# Variants of a minibinder against an Hcp family secretion effector

Target, an Hcp family type VI secretion system effector from Enterobacteriaceae: MAYDIFLKIDGIDGESMDDKHKNEIEVLSWRWNIHQESTMHAGSGLGSGKVSVTNLEFEHYIDRASPNLFKYCSSGKHIPKSILVMRKAGGNPLEYLKYTFTDLIVAVVSPSGSKEGEIASRERVELSFSTVKQEYVVQNQQGGSGGTITAGYDFKANKEI

Starting design, a helical minibinder of 93 residues: GMEEVERLMDEVLRLAMPYVPEEEKEFPRRQFEELKKRLRKKVTQETIELLEFLIRKLERVVRAKAKDPEILRRFQRAAREALEELRRILRAQ

In silico complex, binder last:
């Protein structure tokens, strides 16, 4: 199954030609992590009551977004919103996973070059953020929408949103 | 061989180009020419992945704008054959 991955970052344009995601960044891979520490010596198995979150890390081919990612990272410029979408490709495309991140900065830009030419060069980017909202579309038997499940968290305020 | 890959890459581009806005046509032309140069030097998994990426960008344009479904079918066939031939070349190296 092939997937399309688009990342919209307020103020920073990529090179997507997609009708629904024009000028967004086309993402090769992404990851982030949320972690609740368990206190084993307490005998309860309960978490510490505090969650930690990693930056959103993504990889893309170096494109016109790259100079602006560099500039934003260098200055610490605030970004109001970023939206990451995963879409099933093909005849019945479905945007089945959407993350909306708010209150971001570009924390890391790690470009790499290759003798094989500039269009093959990749960079890894990390975005810090204060909140995330996740929307997951359950697939029906025809591969379309069977409903949406949402969840969100504000890591700065330590509360659900 | 590589002559067949380049012919198929030309066909992929030719089928998509009517649906790319005129002011944006130079970009895919440059990308395909640069990729051909790299493929002539050496076929690698990285260069195959780059071709797949570029093909998928163009496929989305063709799927969105080509009214004749045969255009998309021909595009997809040429793309598949190009990638299959490249994978054969990679295995033989």
């Amino acid at each position: 199954m092939a997937y399309d991955i688009f990342l919209k970052i307020d103020g920073i344009d990529g090179e997507s030609m997609d009708d629904k995601h024009k000028n967004e960044i086309e993402v090769l891979s992404w990851r982030w992590n949320i972690h609740q520490e368990s206190t084993m010596h307490a005998g309860s198995g309960l978490g510490s009551g505090k969650v930690s979150v990693t930056n959103l890390e993504f990889e893309h081919y170096i494109d016109r977004a790259s100079p602006n990612l560099f500039k934003y990272c260098s200055s610490g410029k605030h970004i109001p919103k970023s939206i990451l979408v995963m879409r099933k490709a093909g005849g019945n495309p479905l945007e089945y996973l959407k993350y909306t991140f708010t209150d971001l900065i570009v924390a890391v830009v790690s470009p790499s070059g290759s003798k094989e030419g500039e269009i093959a060069s990749r960079e890894r980017v990390e975005l810090s953020f204060s909140t995330v909202k996740q929307e997951y579309v359950v697939q029906n038997q025809q591969g379309g929408s069977g409903g949406t499940i949402t969840a969100g968290y504000d890591f700065k305020a330590n509360k659900e949103i | 061989g590589m002559e067949e890959v380049e012919r198929l890459m030309d066909e992929v581009l030719r089928l998509a180009m009517p649906y790319v806005p005129e002011e944006e046509k130079e970009f895919p032309r440059r990308q395909f020419e640069e990729l051909k140069k790299r493929l002539r030097k050496k076929v690698t998994q990285e260069t195959i992945e780059l071709l797949e990426f570029l093909i998928r960008k163009l496929e989305r344009v063709v799927r969105a704008k080509a009214k004749d479904p045969e255009i998309l079918r021909r595009f997809q066939r040429a793309a598949r054959e190009a990638l299959e031939e490249l994978r054969r070349i990679l295995r033989a190296q």

The site on the target combined strand residues, including D4, F6, E26, L28, Y61 and R122, with loop residues such as E15, M17, K22, I119 and A120. It thus mixed charged groups with hydrophobic patches. All structures and outcomes described here are model predictions, plausible but unverified by experiment.

## 1. R56Y

Binder R56, in helix 3, formed a salt bridge with target D4. The predicted grip of the R56Y variant on the target loosened relative to the starting design, which remained the current lead. The variant could not be placed reliably, so the lost charge pairing is only a possible cause.

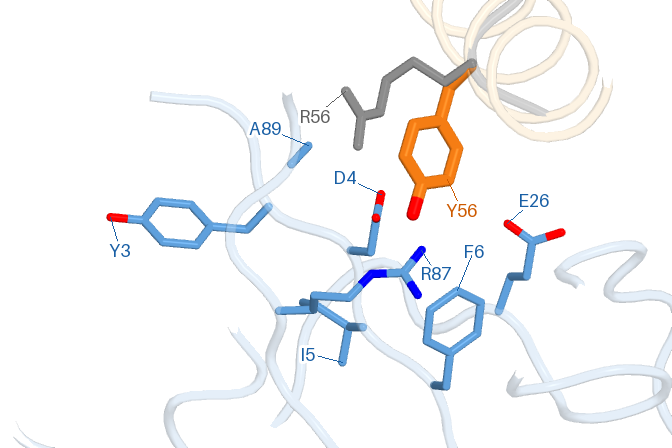
R56Y overlaid on the earlier pose near target D4, F6 and R87, with the old side chain gray, the new one orange and target residues blue. These views use one predicted model apiece and draw its polar contacts as dashes; the text goes by what most predictions agree on, which may be fewer bonds.

## 2. K57Y

Binder K57, in helix 3, lay against target M17 and formed a salt bridge with E26. In the K57Y variant, the modelled bond with the target was weaker than in the current lead. No dependable pose emerged, but a rigid, neutral ring may suit this acidic spot less than lysine.

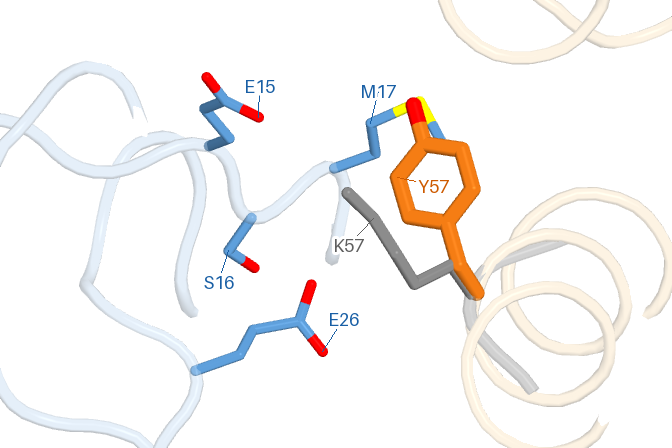
K57Y overlaid on the earlier pose near target M17 and E26.

## 3. R60A

Binder R60, in helix 3, touched target F6 and paired with D4 and E26, despite the nearby positive charge of R87. Modelling suggested that, upon R60A, the binder lost affinity. Its placement became uncertain, plausibly because alanine cannot bridge those carboxylates.

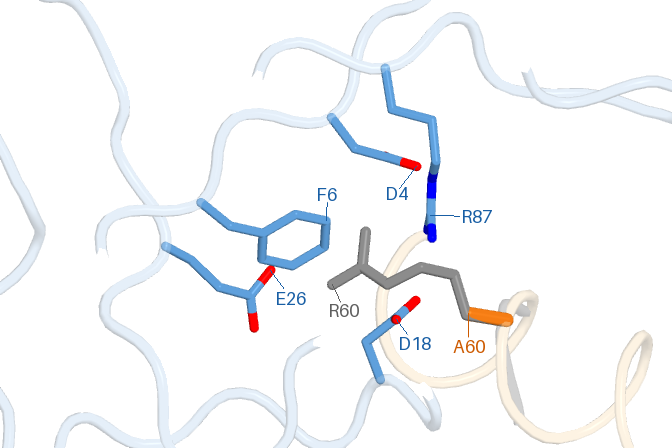
R60A overlaid on the earlier pose near target D4, F6 and E26.

## 4. E24Y

Binder loop residue E24 formed a salt bridge with target K22. The predicted grip of the E24Y variant tightened greatly, and it became the current lead. The tyrosine rested on target M17 and hydrogen-bonded to N23. Covering the methionine probably outweighed the loss of the salt bridges made by binder E24, R56 and K57.

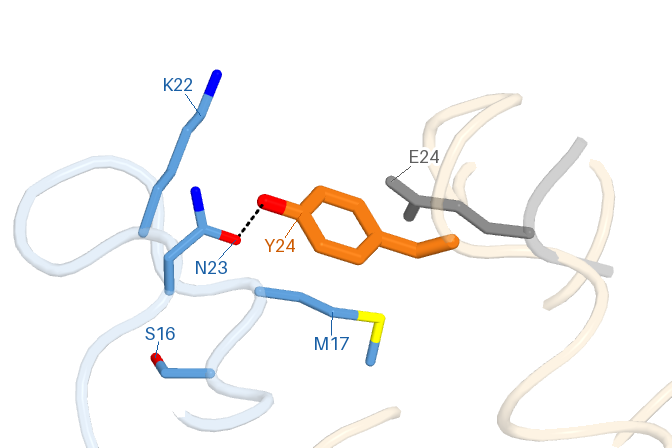
E24Y beside target M17, K22 and N23.

## 5. R63Q

Binder R63, in helix 3, grazed target G90. In the R63Q variant, the computed bond was about as strong as in the current lead, which was kept. Glutamine only skimmed target G90 and G91, suggesting a peripheral position, although binder R56 regained its salt bridge.

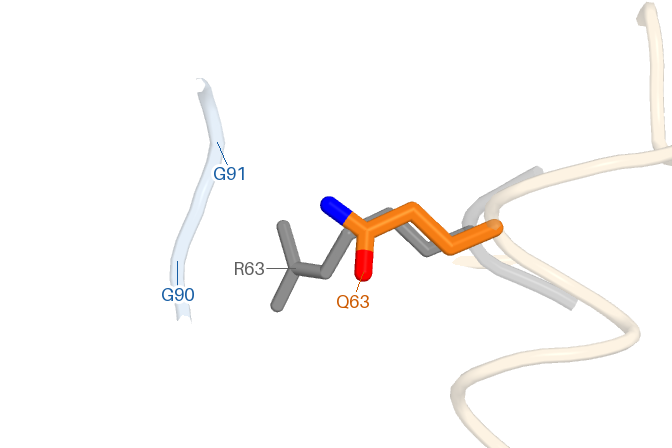
R63Q beside target G90 and G91.

## 6. E46D, K57Q and R60E

In binder helix 3, E46 paired with target R122, K57 contacted target E15, M17 and E26, and R60 bridged target D4 and E26. Modelling suggested that, upon E46D, K57Q and R60E, the binder lost much affinity. No reliable pose was found. Glutamate at position 60 would likely repel the target's carboxylates, but the individual effects were not separated.

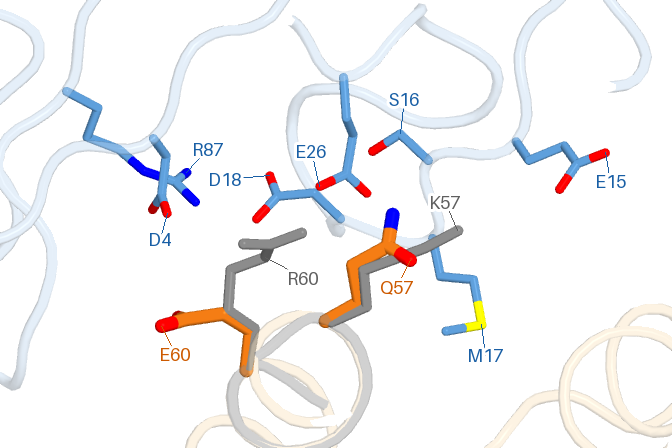
R60E and K57Q overlaid on the earlier pose near target D4, M17 and E26.

## 7. L50Y

Binder L50, in helix 3, sat against target Y61 and A120. The predicted grip of the L50Y variant tightened markedly, and the mutation joined E24Y in the current lead. Tyrosine kept both contacts and reached target I119, probably filling this hydrophobic patch more completely. Elsewhere, binder E23 gained a salt bridge with target K22.

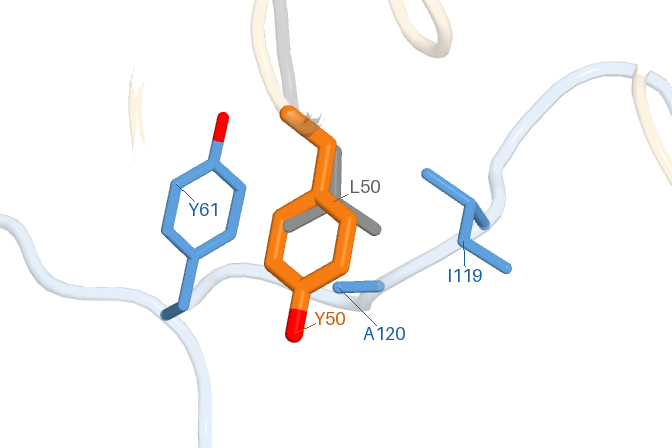
L50Y beside target Y61, I119 and A120.

## 8. R38E

Binder R38, in helix 2, touched target I119 and hydrogen-bonded to the E118 backbone. In the R38E variant, the modelled bond was about as strong as in the current lead, which stayed unchanged. Glutamate lost the hydrogen bond but still met I119, so charge seemed to matter little here.

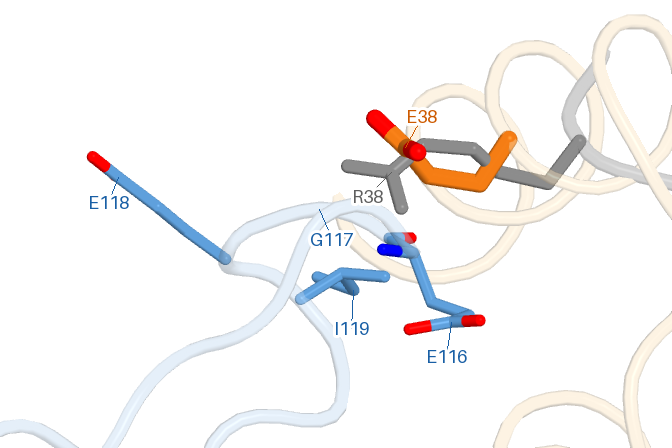
R38E beside target E118 and I119.

## 9. K57Y with Y24 and Y50 present

Binder K57 now contacted target M17, paired with E26 and hydrogen-bonded to the E15 backbone. Modelling suggested that, upon K57Y, this binder lost a great deal of affinity. Tyrosine preserved the M17 and E15 contacts but no longer met E26, and binder R60 packed less closely against target D4. The ring probably fitted poorly where a flexible cation had served.

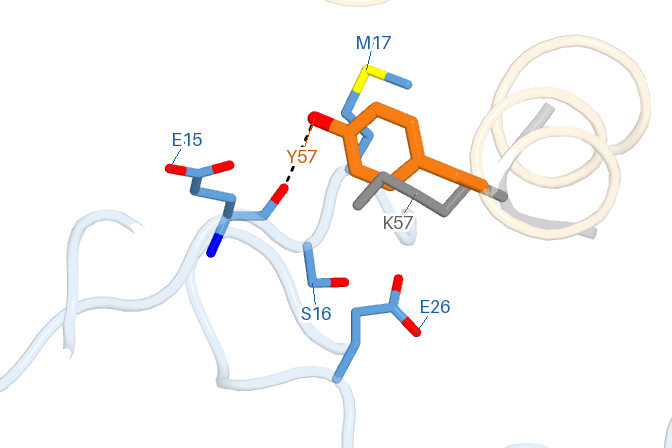
K57Y beside target E15, M17 and E26.

## 10. F27R, Y50M and V61A

Binder F27, in helix 2, brushed target E15, while in helix 3 Y50 covered the target's Y61 patch and V61 touched target M17. The predicted grip of the F27R, Y50M and V61A variant loosened sharply. Arginine formed salt bridges with target E15 and E118, and alanine still met M17. However, methionine missed Y61, and binder E49 lost its pairing with target R122. Reduced aromatic packing may have contributed, though no mutation was tested alone.

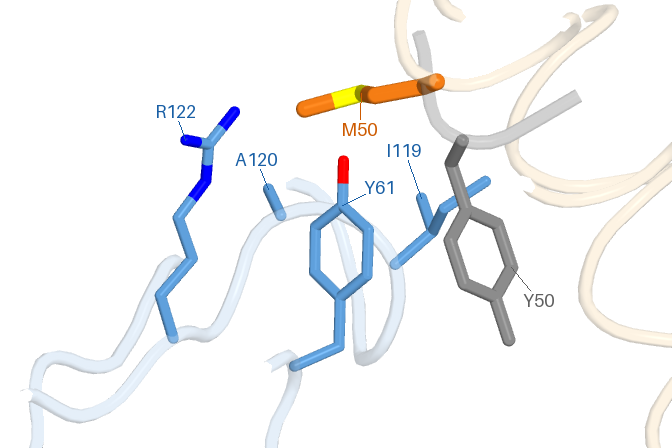
Y50M beside target Y61, I119, A120 and R122.

## 11. A64M

Binder A64, in helix 3, made only marginal contact with target D19. In the A64M variant, the computed bond was weaker than in the current lead. Methionine pressed against D19, while binder R60 lost its packing against target D4. A larger nonpolar group may be unfavorable beside a carboxylate that prefers water.

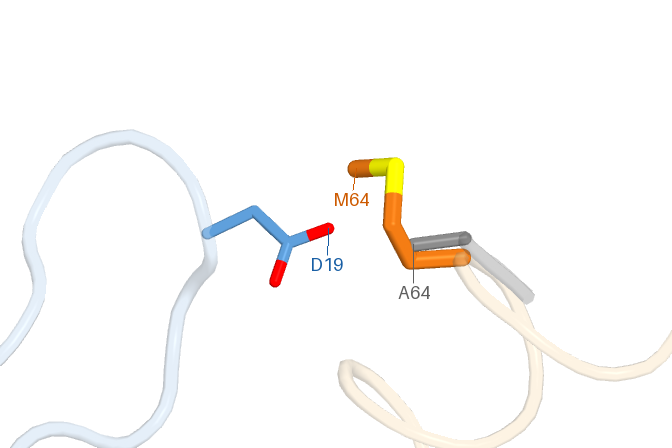
A64M beside target D19.

## 12. V20I, Y24F and T47L

In the binder loop, V20 grazed target M17, while Y24 touched target E15 and M17 and hydrogen-bonded to N23 and R64. Binder T47, in helix 3, met target I119. Modelling suggested that, upon V20I, Y24F and T47L, the binder roughly retained its affinity, and the current lead was kept. Isoleucine remained marginal, leucine met target E116, and phenylalanine lay on M17 and K22 without hydrogen bonds. The ring may therefore matter more than the hydroxyl, unless the other mutations compensated.

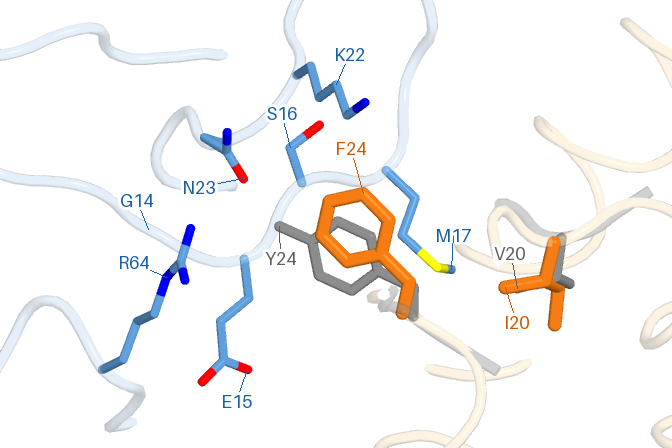
Y24F and V20I beside target M17, K22, N23 and R64.

## 13. E23M, Y50W and R60Y

Binder loop residue E23 paired with target K22, Y50 covered the target's Y61 patch, and R60 bridged target D4 and E26. The predicted grip of the E23M, Y50W and R60Y variant loosened greatly. Methionine made no lasting contact, whereas tryptophan kept the partners of Y50. The new tyrosine hydrogen-bonded to target D4 and touched F6 and D18. The lost salt bridges were a plausible cause, but tryptophan's bulk could not be excluded.

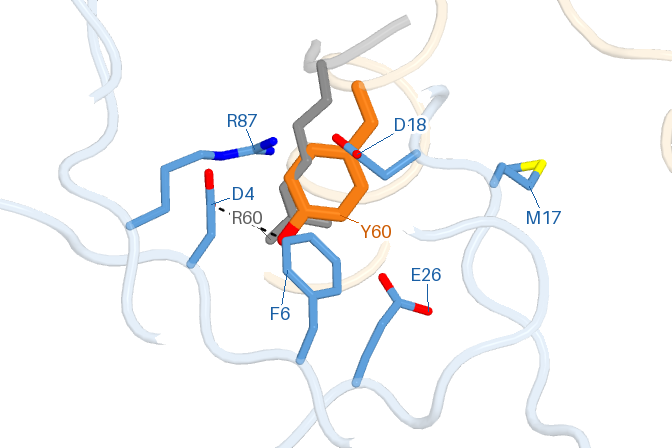
R60Y beside target D4, F6, D18 and E26.

## 14. F27L, R38E and T47L

Binder F27 lightly touched target E15, R38 and T47 both met target I119, and R38 also bonded to the target's E118 backbone. In the F27L, R38E and T47L variant, the modelled bond was stronger than in the current lead, and all three mutations were carried forward. L27 settled against target E15, E38 stayed on I119, and L47 only skimmed it, while binder K57 lost its salt bridge but still touched target E26. R38E alone had been neutral, pointing to the leucines or the combination, but the contacts did not clearly explain the gain.

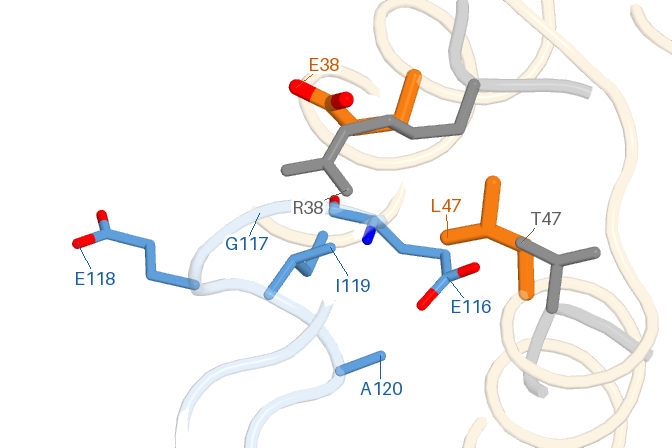
R38E and T47L beside target E116, E118 and I119.

## 15. E23W, L35V and L47K

Binder E23 paired with target K22, while L35 in helix 2 and L47 in helix 3 grazed target I119. Modelling suggested that, upon E23W, L35V and L47K, the binder lost affinity. Tryptophan lay against target K22, valine against I119 and lysine against E116. The lost salt bridge may have contributed, as may the loss of contacts from binder Y24 to target R64 and from binder R60 to target F6.

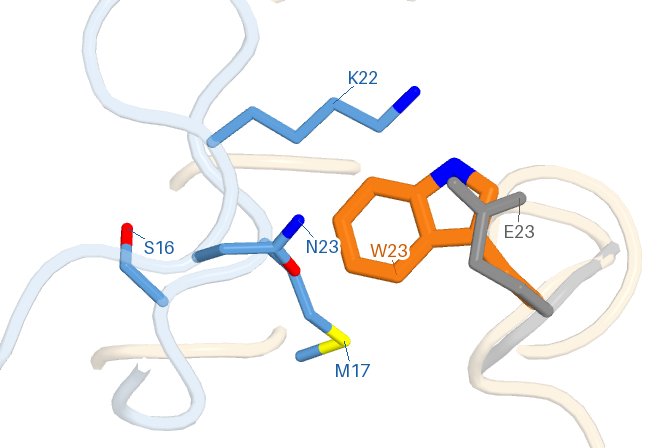
E23W beside target M17, K22 and N23.

## 16. F53Y

Binder F53, in helix 3, rested on target E26, L28 and Y61. The predicted grip of the F53Y variant neither tightened nor loosened appreciably, and the current lead was kept. Tyrosine touched the same residues, suggesting that its hydroxyl added little.

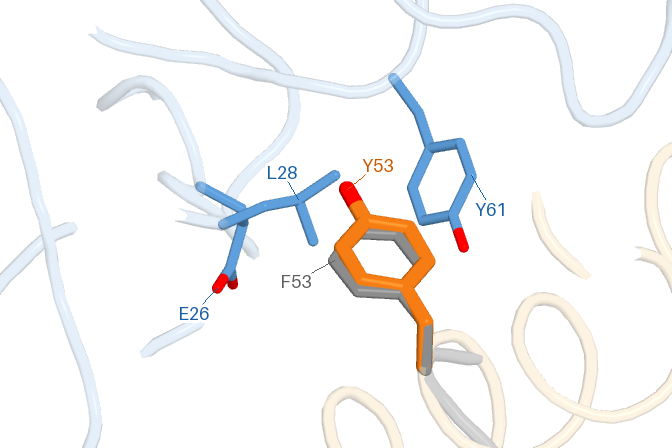
F53Y beside target E26, L28 and Y61.

## Final design and predicted preferences

The best design overall was variant 14, carrying E24Y, F27L, R38E, T47L and L50Y. Its predicted binding was far stronger than that of the starting design.

Final sequence: GMEEVERLMDEVLRLAMPYVPEEYKELPRRQFEELKKELRKKVTQELIEYLEFLIRKLERVVRAKAKDPEILRRFQRAAREALEELRRILRAQ

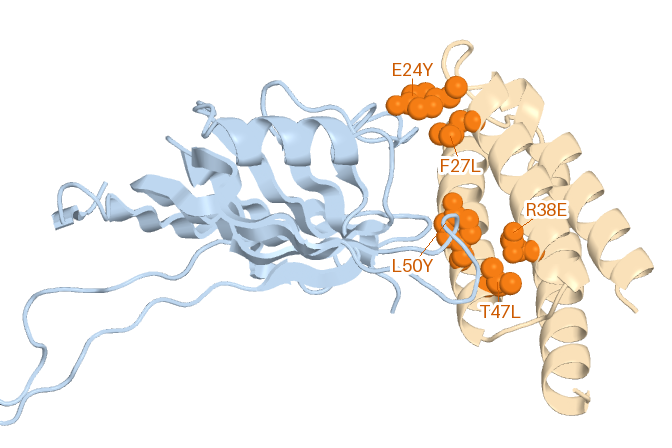
The final complex, with the target pale blue, the binder pale orange and side chains that differ from the start as orange spheres.

The predictions favor aromatic residues over the target's hydrophobic patches: tyrosine at binder position 50 against target Y61, I119 and A120, tyrosine or possibly phenylalanine at 24 against target M17, and either ring at 53 against target L28 and Y61. They also favor lysine at 57 and arginine at 60, facing the target's acidic D4 and E26 region. More tentatively, they support glutamates at 23 and 49, opposite target K22 and R122, and leucines at 27 and 47 combined with glutamate at 38.

Binder positions 38 and 63 tolerated changes of charge. The predictions argue against tyrosine at 56 or 57, methionine at 64, and removing or reversing the positive charge at 60.